Researcher: The target is a PqqD family protein from Bacillota, and the binder is a nanobody.

Target sequence: MYKLNSNFKVDYVGSQIYLRSNSSINGQAVLLNESSQLIVKLLEIGADINQLAQALAKEYALELQDAKSDILDFVQELMEAGLVEALD

Starting nanobody: QVQLQESGGGLVQAGGSLRLSCAASGRSFIFRIMGWYRQAPGKERELVATISRHGLIIYADSVRGRFTIARDNAKNTVYLQMNSLNPEDTAVYYCNAKDRDDETGEIDSYWGQGTQVTVSS

Structure prediction before any mutation:
């Protein structure tokens, strides 16, 4: 189970999502493209890797294993940036 | 064995555009994540943009709406289109490529030598 870190605020501007630190100290803001917004919306409520991969595969007509590898890599990037955390 | 070669840097006036390219060699299959980072003098290296194999993209807010990352998987190449450049964009830009061993979960990370981008007022 993975979820957006509660220390970050989600801002929607048009079709784009910004993830900003709730604290102005050491805060980083990032912008996500449209494909990544699908994944972040699921992460707001919490999702496991299989749920994220199924959503990506369905929306963009990918083979499930290709979608799963992309999801693992993307979630890892977000975790390294402190934007996503693993939950039990 | 893996080599990343950046190109497209240089000197440009504020408001101008540059397109960076980074070609990977020494491997025949597609990297999982490719991206761009930058480091200005006296500052830490910071994220500019990353892109997954199938188009999941992250941008730093500081380049919002001005920079576009893209990749060509057939050529194992990543691009950064930089528009509306300002002096704050002056830095050495580094290409990054990451690969993941699905069996062990280990991530190998590769870096280019960097290309200088200088934006004059």
């Amino acid at each position: 189970m993975y979820k957006l870190n509660s220390n970050f605020k989600v801002d929607y501007v048009g079709s784009q999502i910004y993830l900003r630190s709730n604290s102005s100290i050491n805060g980083q803001a990032v912008l996500l493209n449209e494909s990544s917004q699908l994944i972040v919306k699921l992460l707001e409520i919490g999702a496991d890797i299989n749920q994220l991969a199924q959503a990506l595969a369905k929306e963009y007509a990918l083979e499930l294993q290709d979608a799963k590898s992309d999801i693992l890599d993307f979630v890892q990037e977000l975790m390294e940036a402190g934007l996503v955390e693993a939950l039990d | 064995q893996v080599q990343l070669q950046e190109s497209g840097g240089g000197l440009v006036q504020a408001g101008g555009s540059l397109r960076l390219s980074c070609a990977a060699s020494g491997r025949s299959f597609i990297f999982r994540i490719m991206g761009w980072y930058r480091q200005a003098p006296g500052k830490e290296r910071e994220l500019v943009a990353t892109i997954s194999r199938h188009g999941l993209i992250i941008y730093a807010d500081s380049v919002r709406g001005r920079f576009t990352i893209a990749r060509d998987n057939a050529k194992n190449t990543v691009y950064l289109q930089m528009n509306s450049l300002n002096p704050e964009d002056t830095a050495v830009y580094y290409c990054n490529a990451k690969d993941r061993d699905d069996e062990t979960g280990e991530i190998d990370s590769y870096w280019g030598q960097g290309t200088q981008v200088t934006v004059s007022s």

How does it sit?

Modeller: The structures are predictions, and every effect is judged by a model's interface score, with nothing measured in a lab. Numbering runs sequentially along each chain. The binder's CDR2 makes most contacts. Its Leu56 and Ile58 flank target Phe74, its Ser52 and His54 hydrogen-bond to target Asp70, and its Ile57 and Tyr59 pair backbones with target Asn33 and Leu31. Binder Arg32 forms a salt bridge with target Asp73, and binder Lys98 with target Glu77 and Glu80.

Researcher: What happens with valine in place of Ile58 and methionine in place of Arg100 on the binder?

Modeller: The mutant is inferior by the score. Ile58 packs against target Val30, Phe74 and Leu78, while Arg100 only grazes a helix. Shorter valine may underfill that greasy patch, but the new pose is uncertain.

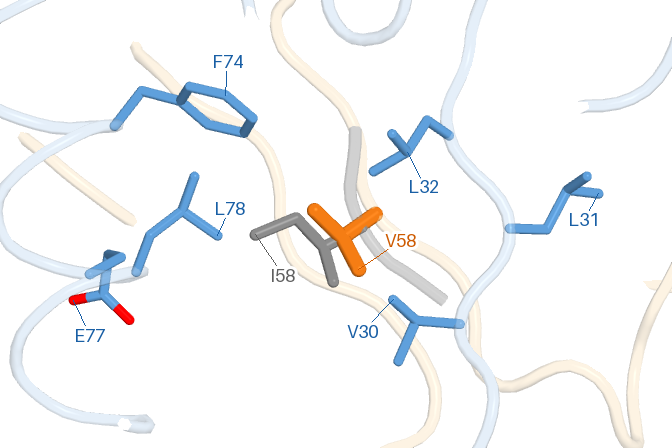
Valine in place of Ile58 near target Val30, Phe74 and Leu78, with the old side chain gray, the new orange and the target blue. In every panel, a dashed line is a polar contact in that particular model; the description keeps to bonds found in a majority of the models.

Researcher: Lysine in place of Leu56, with tyrosine in place of Arg100?

Modeller: Far inferior by the score, with no dependable pose. Binder Leu56 nestles among target Ser35, Ser36, Leu56, Asp70 and Phe74. Burying a charge there is plausibly costly, though tyrosine could contribute.

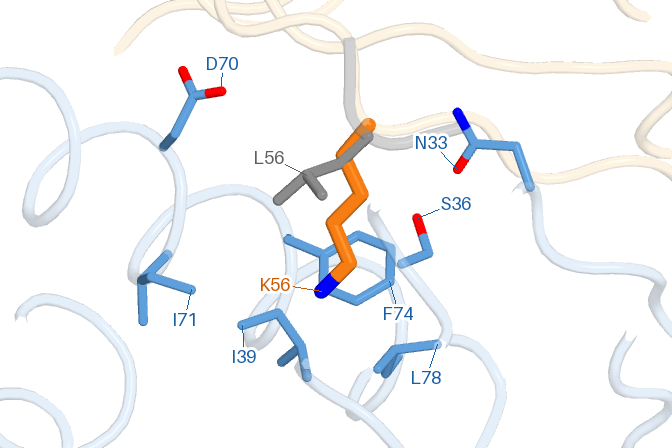
Lysine in place of Leu56, overlaid on the earlier pose near target Ser36, Asp70 and Phe74.

Researcher: Phenylalanine in place of both Leu56 and Ile58?

Modeller: By the score, far inferior. The mutant cannot be placed reliably. Both sites stay hydrophobic, so the rings may simply be too bulky around target Phe74.

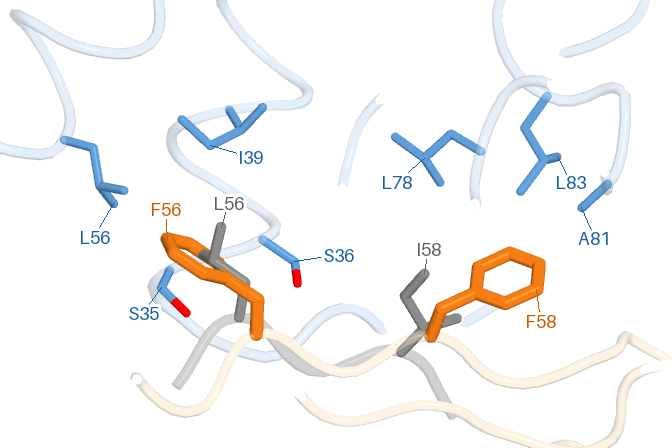
Phenylalanine in place of Leu56 and Ile58, near target Ser36, Leu56 and Leu78.

Researcher: Lysine in place of Arg32 and serine in place of His54?

Modeller: About level, so neither is kept. Lysine loses the salt bridge but still touches target Asp73 and hydrogen-bonds to Ser69. Serine gives up packing on target Leu62 yet retains both hydrogen bonds to Asp70, which may matter more than the ring.

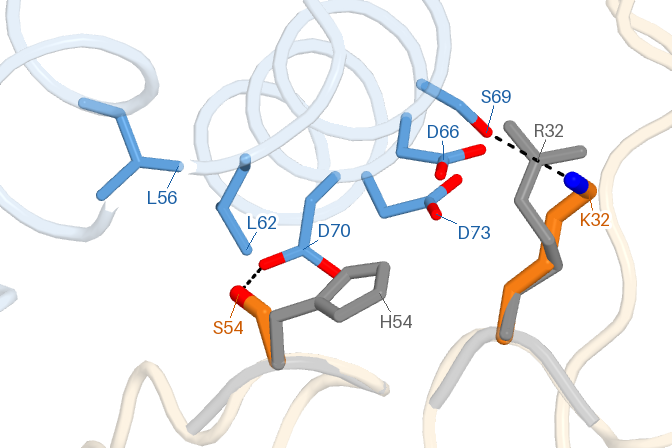
Lysine in place of Arg32 and serine in place of His54, near target Ser69, Asp70 and Asp73.

Researcher: Alanine in place of Ile33 and asparagine in place of His54?

Modeller: The score rates it inferior. Ile33 lies against target Asp73 and Glu77, and His54 bonds to Asp70. With the new pose in doubt, neither edit can be singled out.

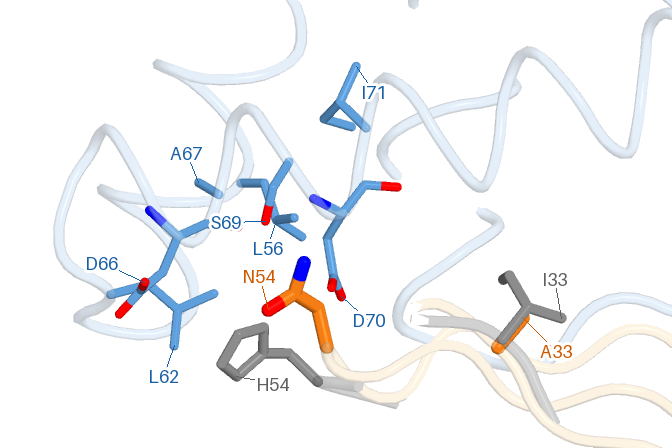
Asparagine in place of His54 and alanine in place of Ile33, overlaid on the earlier pose near target Leu62 and Asp70.

Researcher: Valine in place of Tyr59 and phenylalanine in place of Arg100?

Modeller: Far inferior by the score, and no clear pose emerges. Tyr59 packs and pairs backbones with target Leu31. Branched valine might fit poorly there, or losing arginine beside an acidic helix might hurt.

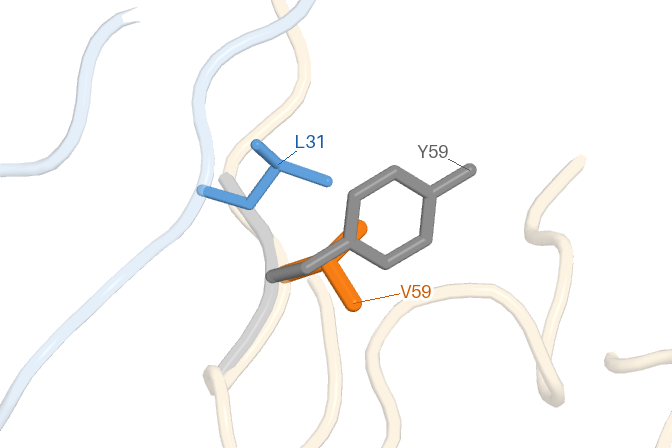
Valine in place of Tyr59, beside target Leu31.

Researcher: Leucine in place of Phe31 and isoleucine in place of Glu106?

Modeller: Superior by the score, making this the running best. Neither position steadily touches the target, before or after, though binder Arg32 gains packing on target Ser69. Removing a negative charge may help near an acidic target, but the contacts give no clear explanation.

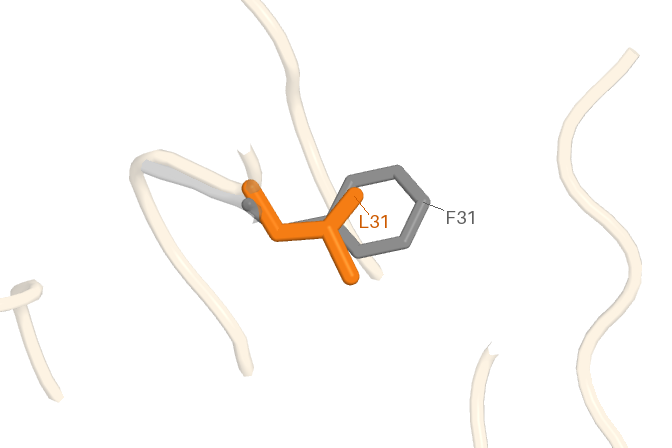
Leucine in place of Phe31, with no target residue close enough to draw.

Researcher: On that background, phenylalanine in place of Arg32 and leucine in place of Ile57?

Modeller: This mutant is far inferior by the score. Phenylalanine loses arginine's salt bridge to target Asp73 and finds no steady contact. Leucine merely brushes target Leu31 and Asn33, without isoleucine's backbone bonds to Asn33. Either loss could be responsible.

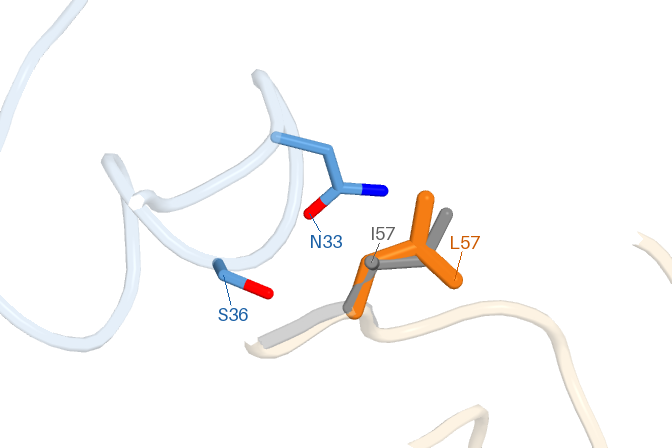
Leucine in place of Ile57, near target Asn33 and Ser36.

Researcher: And phenylalanine in place of Leu56 and Ile58, now on the running best?

Modeller: Again far inferior by the score, without a trustworthy pose. Ile58 here also reaches target Leu32 and Glu77. The repeat suggests this snug patch cannot take both rings.

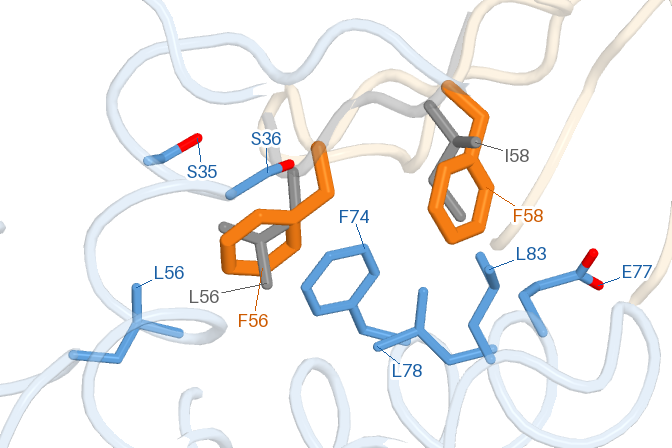
Phenylalanine in place of Leu56 and Ile58, near target Phe74, Glu77 and Leu78.

Researcher: Alanine in place of Ile33 and methionine in place of Tyr59?

Modeller: The score ranks it superior, and both carry forward. Alanine leaves target Asp73 but keeps Glu77, which binder Thr50 now packs against instead of Lys98. Methionine retains the backbone bond to target Leu31 without tyrosine's packing. Credit cannot be divided, but alanine is evidently tolerable here, casting suspicion on its earlier partner, asparagine.

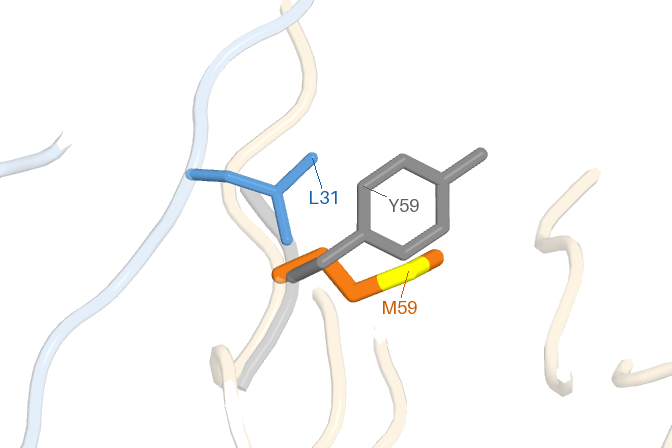
Methionine in place of Tyr59, beside target Leu31.

Researcher: Asparagine in place of His54 and glutamate in place of Lys98?

Modeller: Far inferior by the score, with an unresolved pose. Lys98 bridges target Glu77 and Glu80, so glutamate would probably be repelled. Asparagine may also fail to reproduce histidine's bonds to target Asp70.

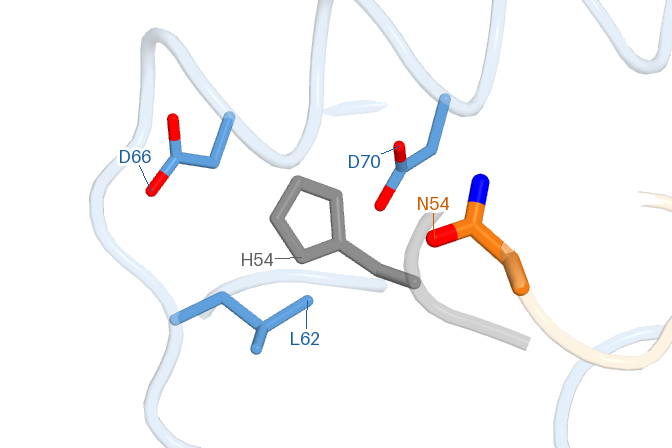
Asparagine in place of His54, near target Leu62, Asp66 and Asp70.

Researcher: Asparagine in place of Arg32 and valine in place of Ile57?

Modeller: Inferior by the score. Asparagine hydrogen-bonds to target Asp73 but loses the salt bridge and the Ser69 contacts. Valine holds target Asn33 but drops the bond to Ser36. Binder Arg100 picks up Asp73 and Ser69, apparently without making up the difference.

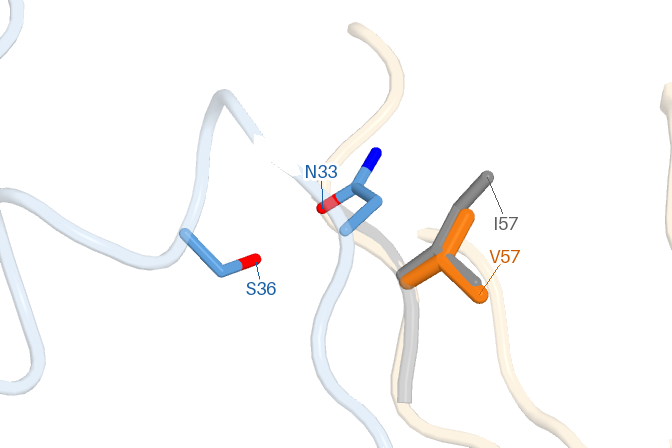
Valine in place of Ile57, near target Asn33 and Ser36.

Researcher: Alanine in place of Thr50 and lysine in place of Arg100?

Modeller: By the score it is far inferior. Alanine still meets target Glu77, but lysine loses arginine's packing on Leu72. Binder Arg32, Ala33 and His54 also shed contacts, suggesting a wider shift. Keeping the charge at 100 is not enough in this pair.

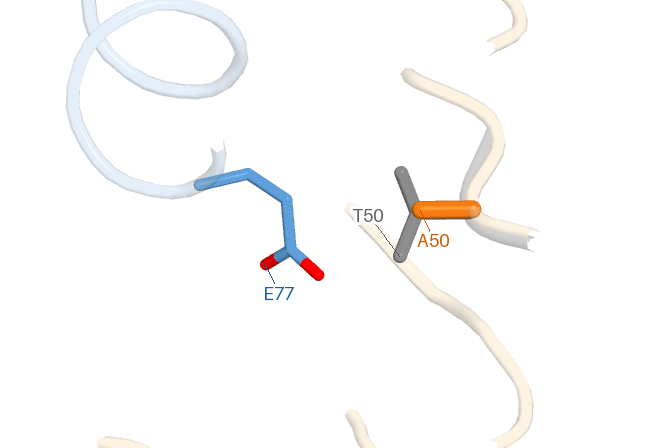
Alanine in place of Thr50, beside target Glu77.

Researcher: Histidine in place of Arg32 and alanine in place of Ser52?

Modeller: It comes out far inferior by the score. Histidine hydrogen-bonds to target Ser69 and Asp73 without a salt bridge. Alanine lacks serine's hydroxyl for target Asp70, and binder Arg53 loses its bond there too. That carboxylate may be left short of partners.

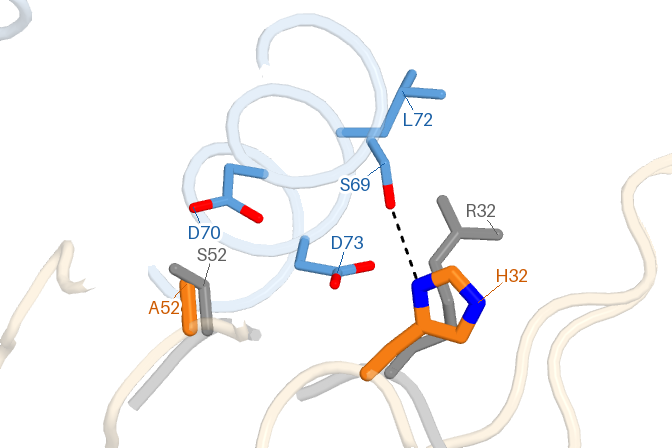
Histidine in place of Arg32 and alanine in place of Ser52, near target Ser69, Asp70 and Asp73.

Researcher: Phenylalanine in place of His54 and isoleucine in place of Leu56?

Modeller: Far inferior by the score, and its placement is unreliable. Phenylalanine's ring cannot hydrogen-bond to target Asp70, and isoleucine's earlier branching may misfit leucine's niche.

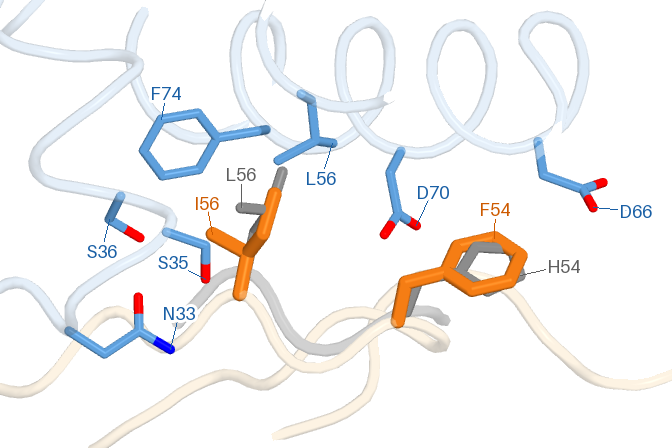
Phenylalanine in place of His54 and isoleucine in place of Leu56, near target Ser36, Asp70 and Phe74.

Researcher: Alanine in place of Ser109?

Modeller: Essentially unchanged by the score, so it is not kept. Neither residue steadily contacts the target, and binder Ile58 slipping off target Leu32 has little apparent cost.

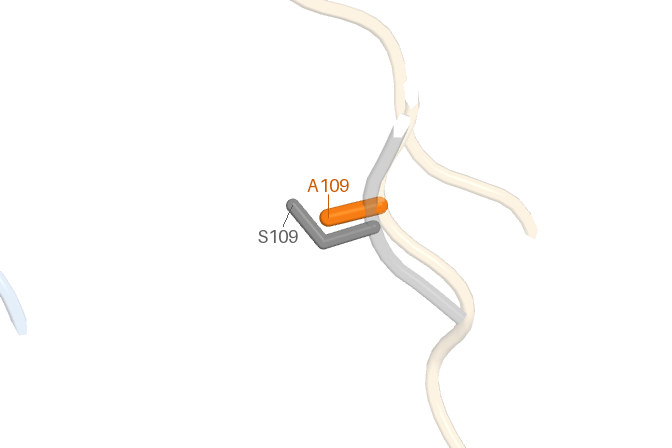
Alanine in place of Ser109, with no target residue close enough to draw.

Researcher: Glutamate in place of Gly55?

Modeller: Superior by the score, and it is kept. The backbone retains its hydrogen bond to target Asn33 and adds one to Ser35. No salt bridge appears, so glutamate may help by settling the loop's shape.

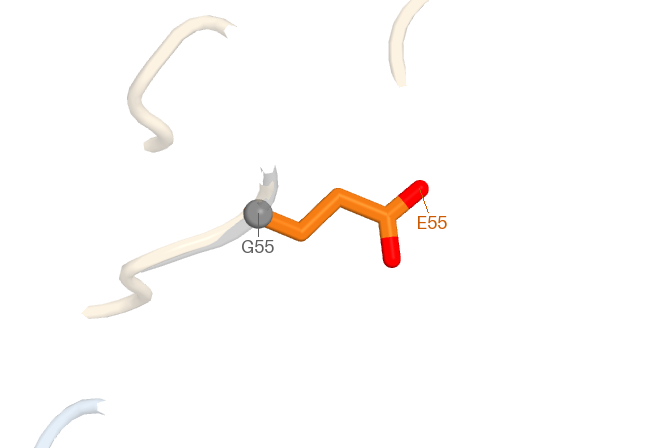
Glutamate in place of Gly55, with no target residue close enough to draw.

Researcher: Which design is best overall?

Modeller: That mutant, carrying Leu31, Ala33, Glu55, Met59 and Ile106. It is far superior to the start by the score, with a confidently predicted interface.

Final nanobody: QVQLQESGGGLVQAGGSLRLSCAASGRSFILRAMGWYRQAPGKERELVATISRHELIIMADSVRGRFTIARDNAKNTVYLQMNSLNPEDTAVYYCNAKDRDDETGIIDSYWGQGTQVTVSS

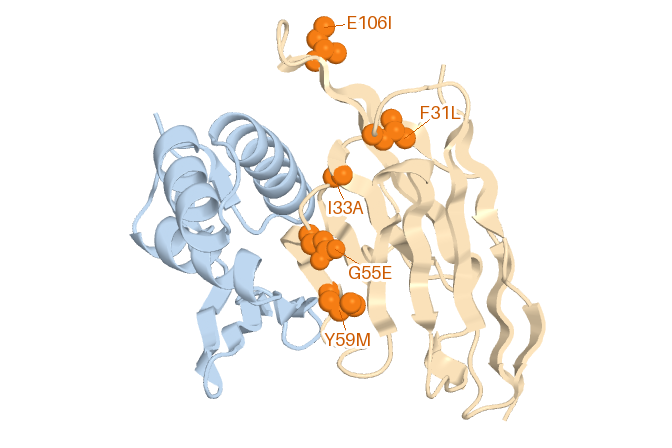
The final complex, with the target pale blue, the binder pale orange and side chains that differ from the start as orange spheres.

Researcher: What does this target want from a binder?

Modeller: The predictions favor an aliphatic core, with binder Leu56 and Ile58 around target Phe74, and backbone bonds from binder positions 55, 57 and 59 to target Ser35, Asn33 and Leu31. Glutamate suits 55, and isoleucine 57. Target Asp70 favors hydrogen-bond donors: serine at 52, and histidine or serine at 54. The acidic helix favors positive partners, Arg32 or perhaps lysine for Asp73, and Lys98 for Glu77 and Glu80.

Most edits come in pairs, so the cautions are inferences. The predictions argue against rings or charge in the core, stripping donors from target Asp70, asparagine at binder position 54, removing the charge at 32, reversing it at 98, and replacing Arg100.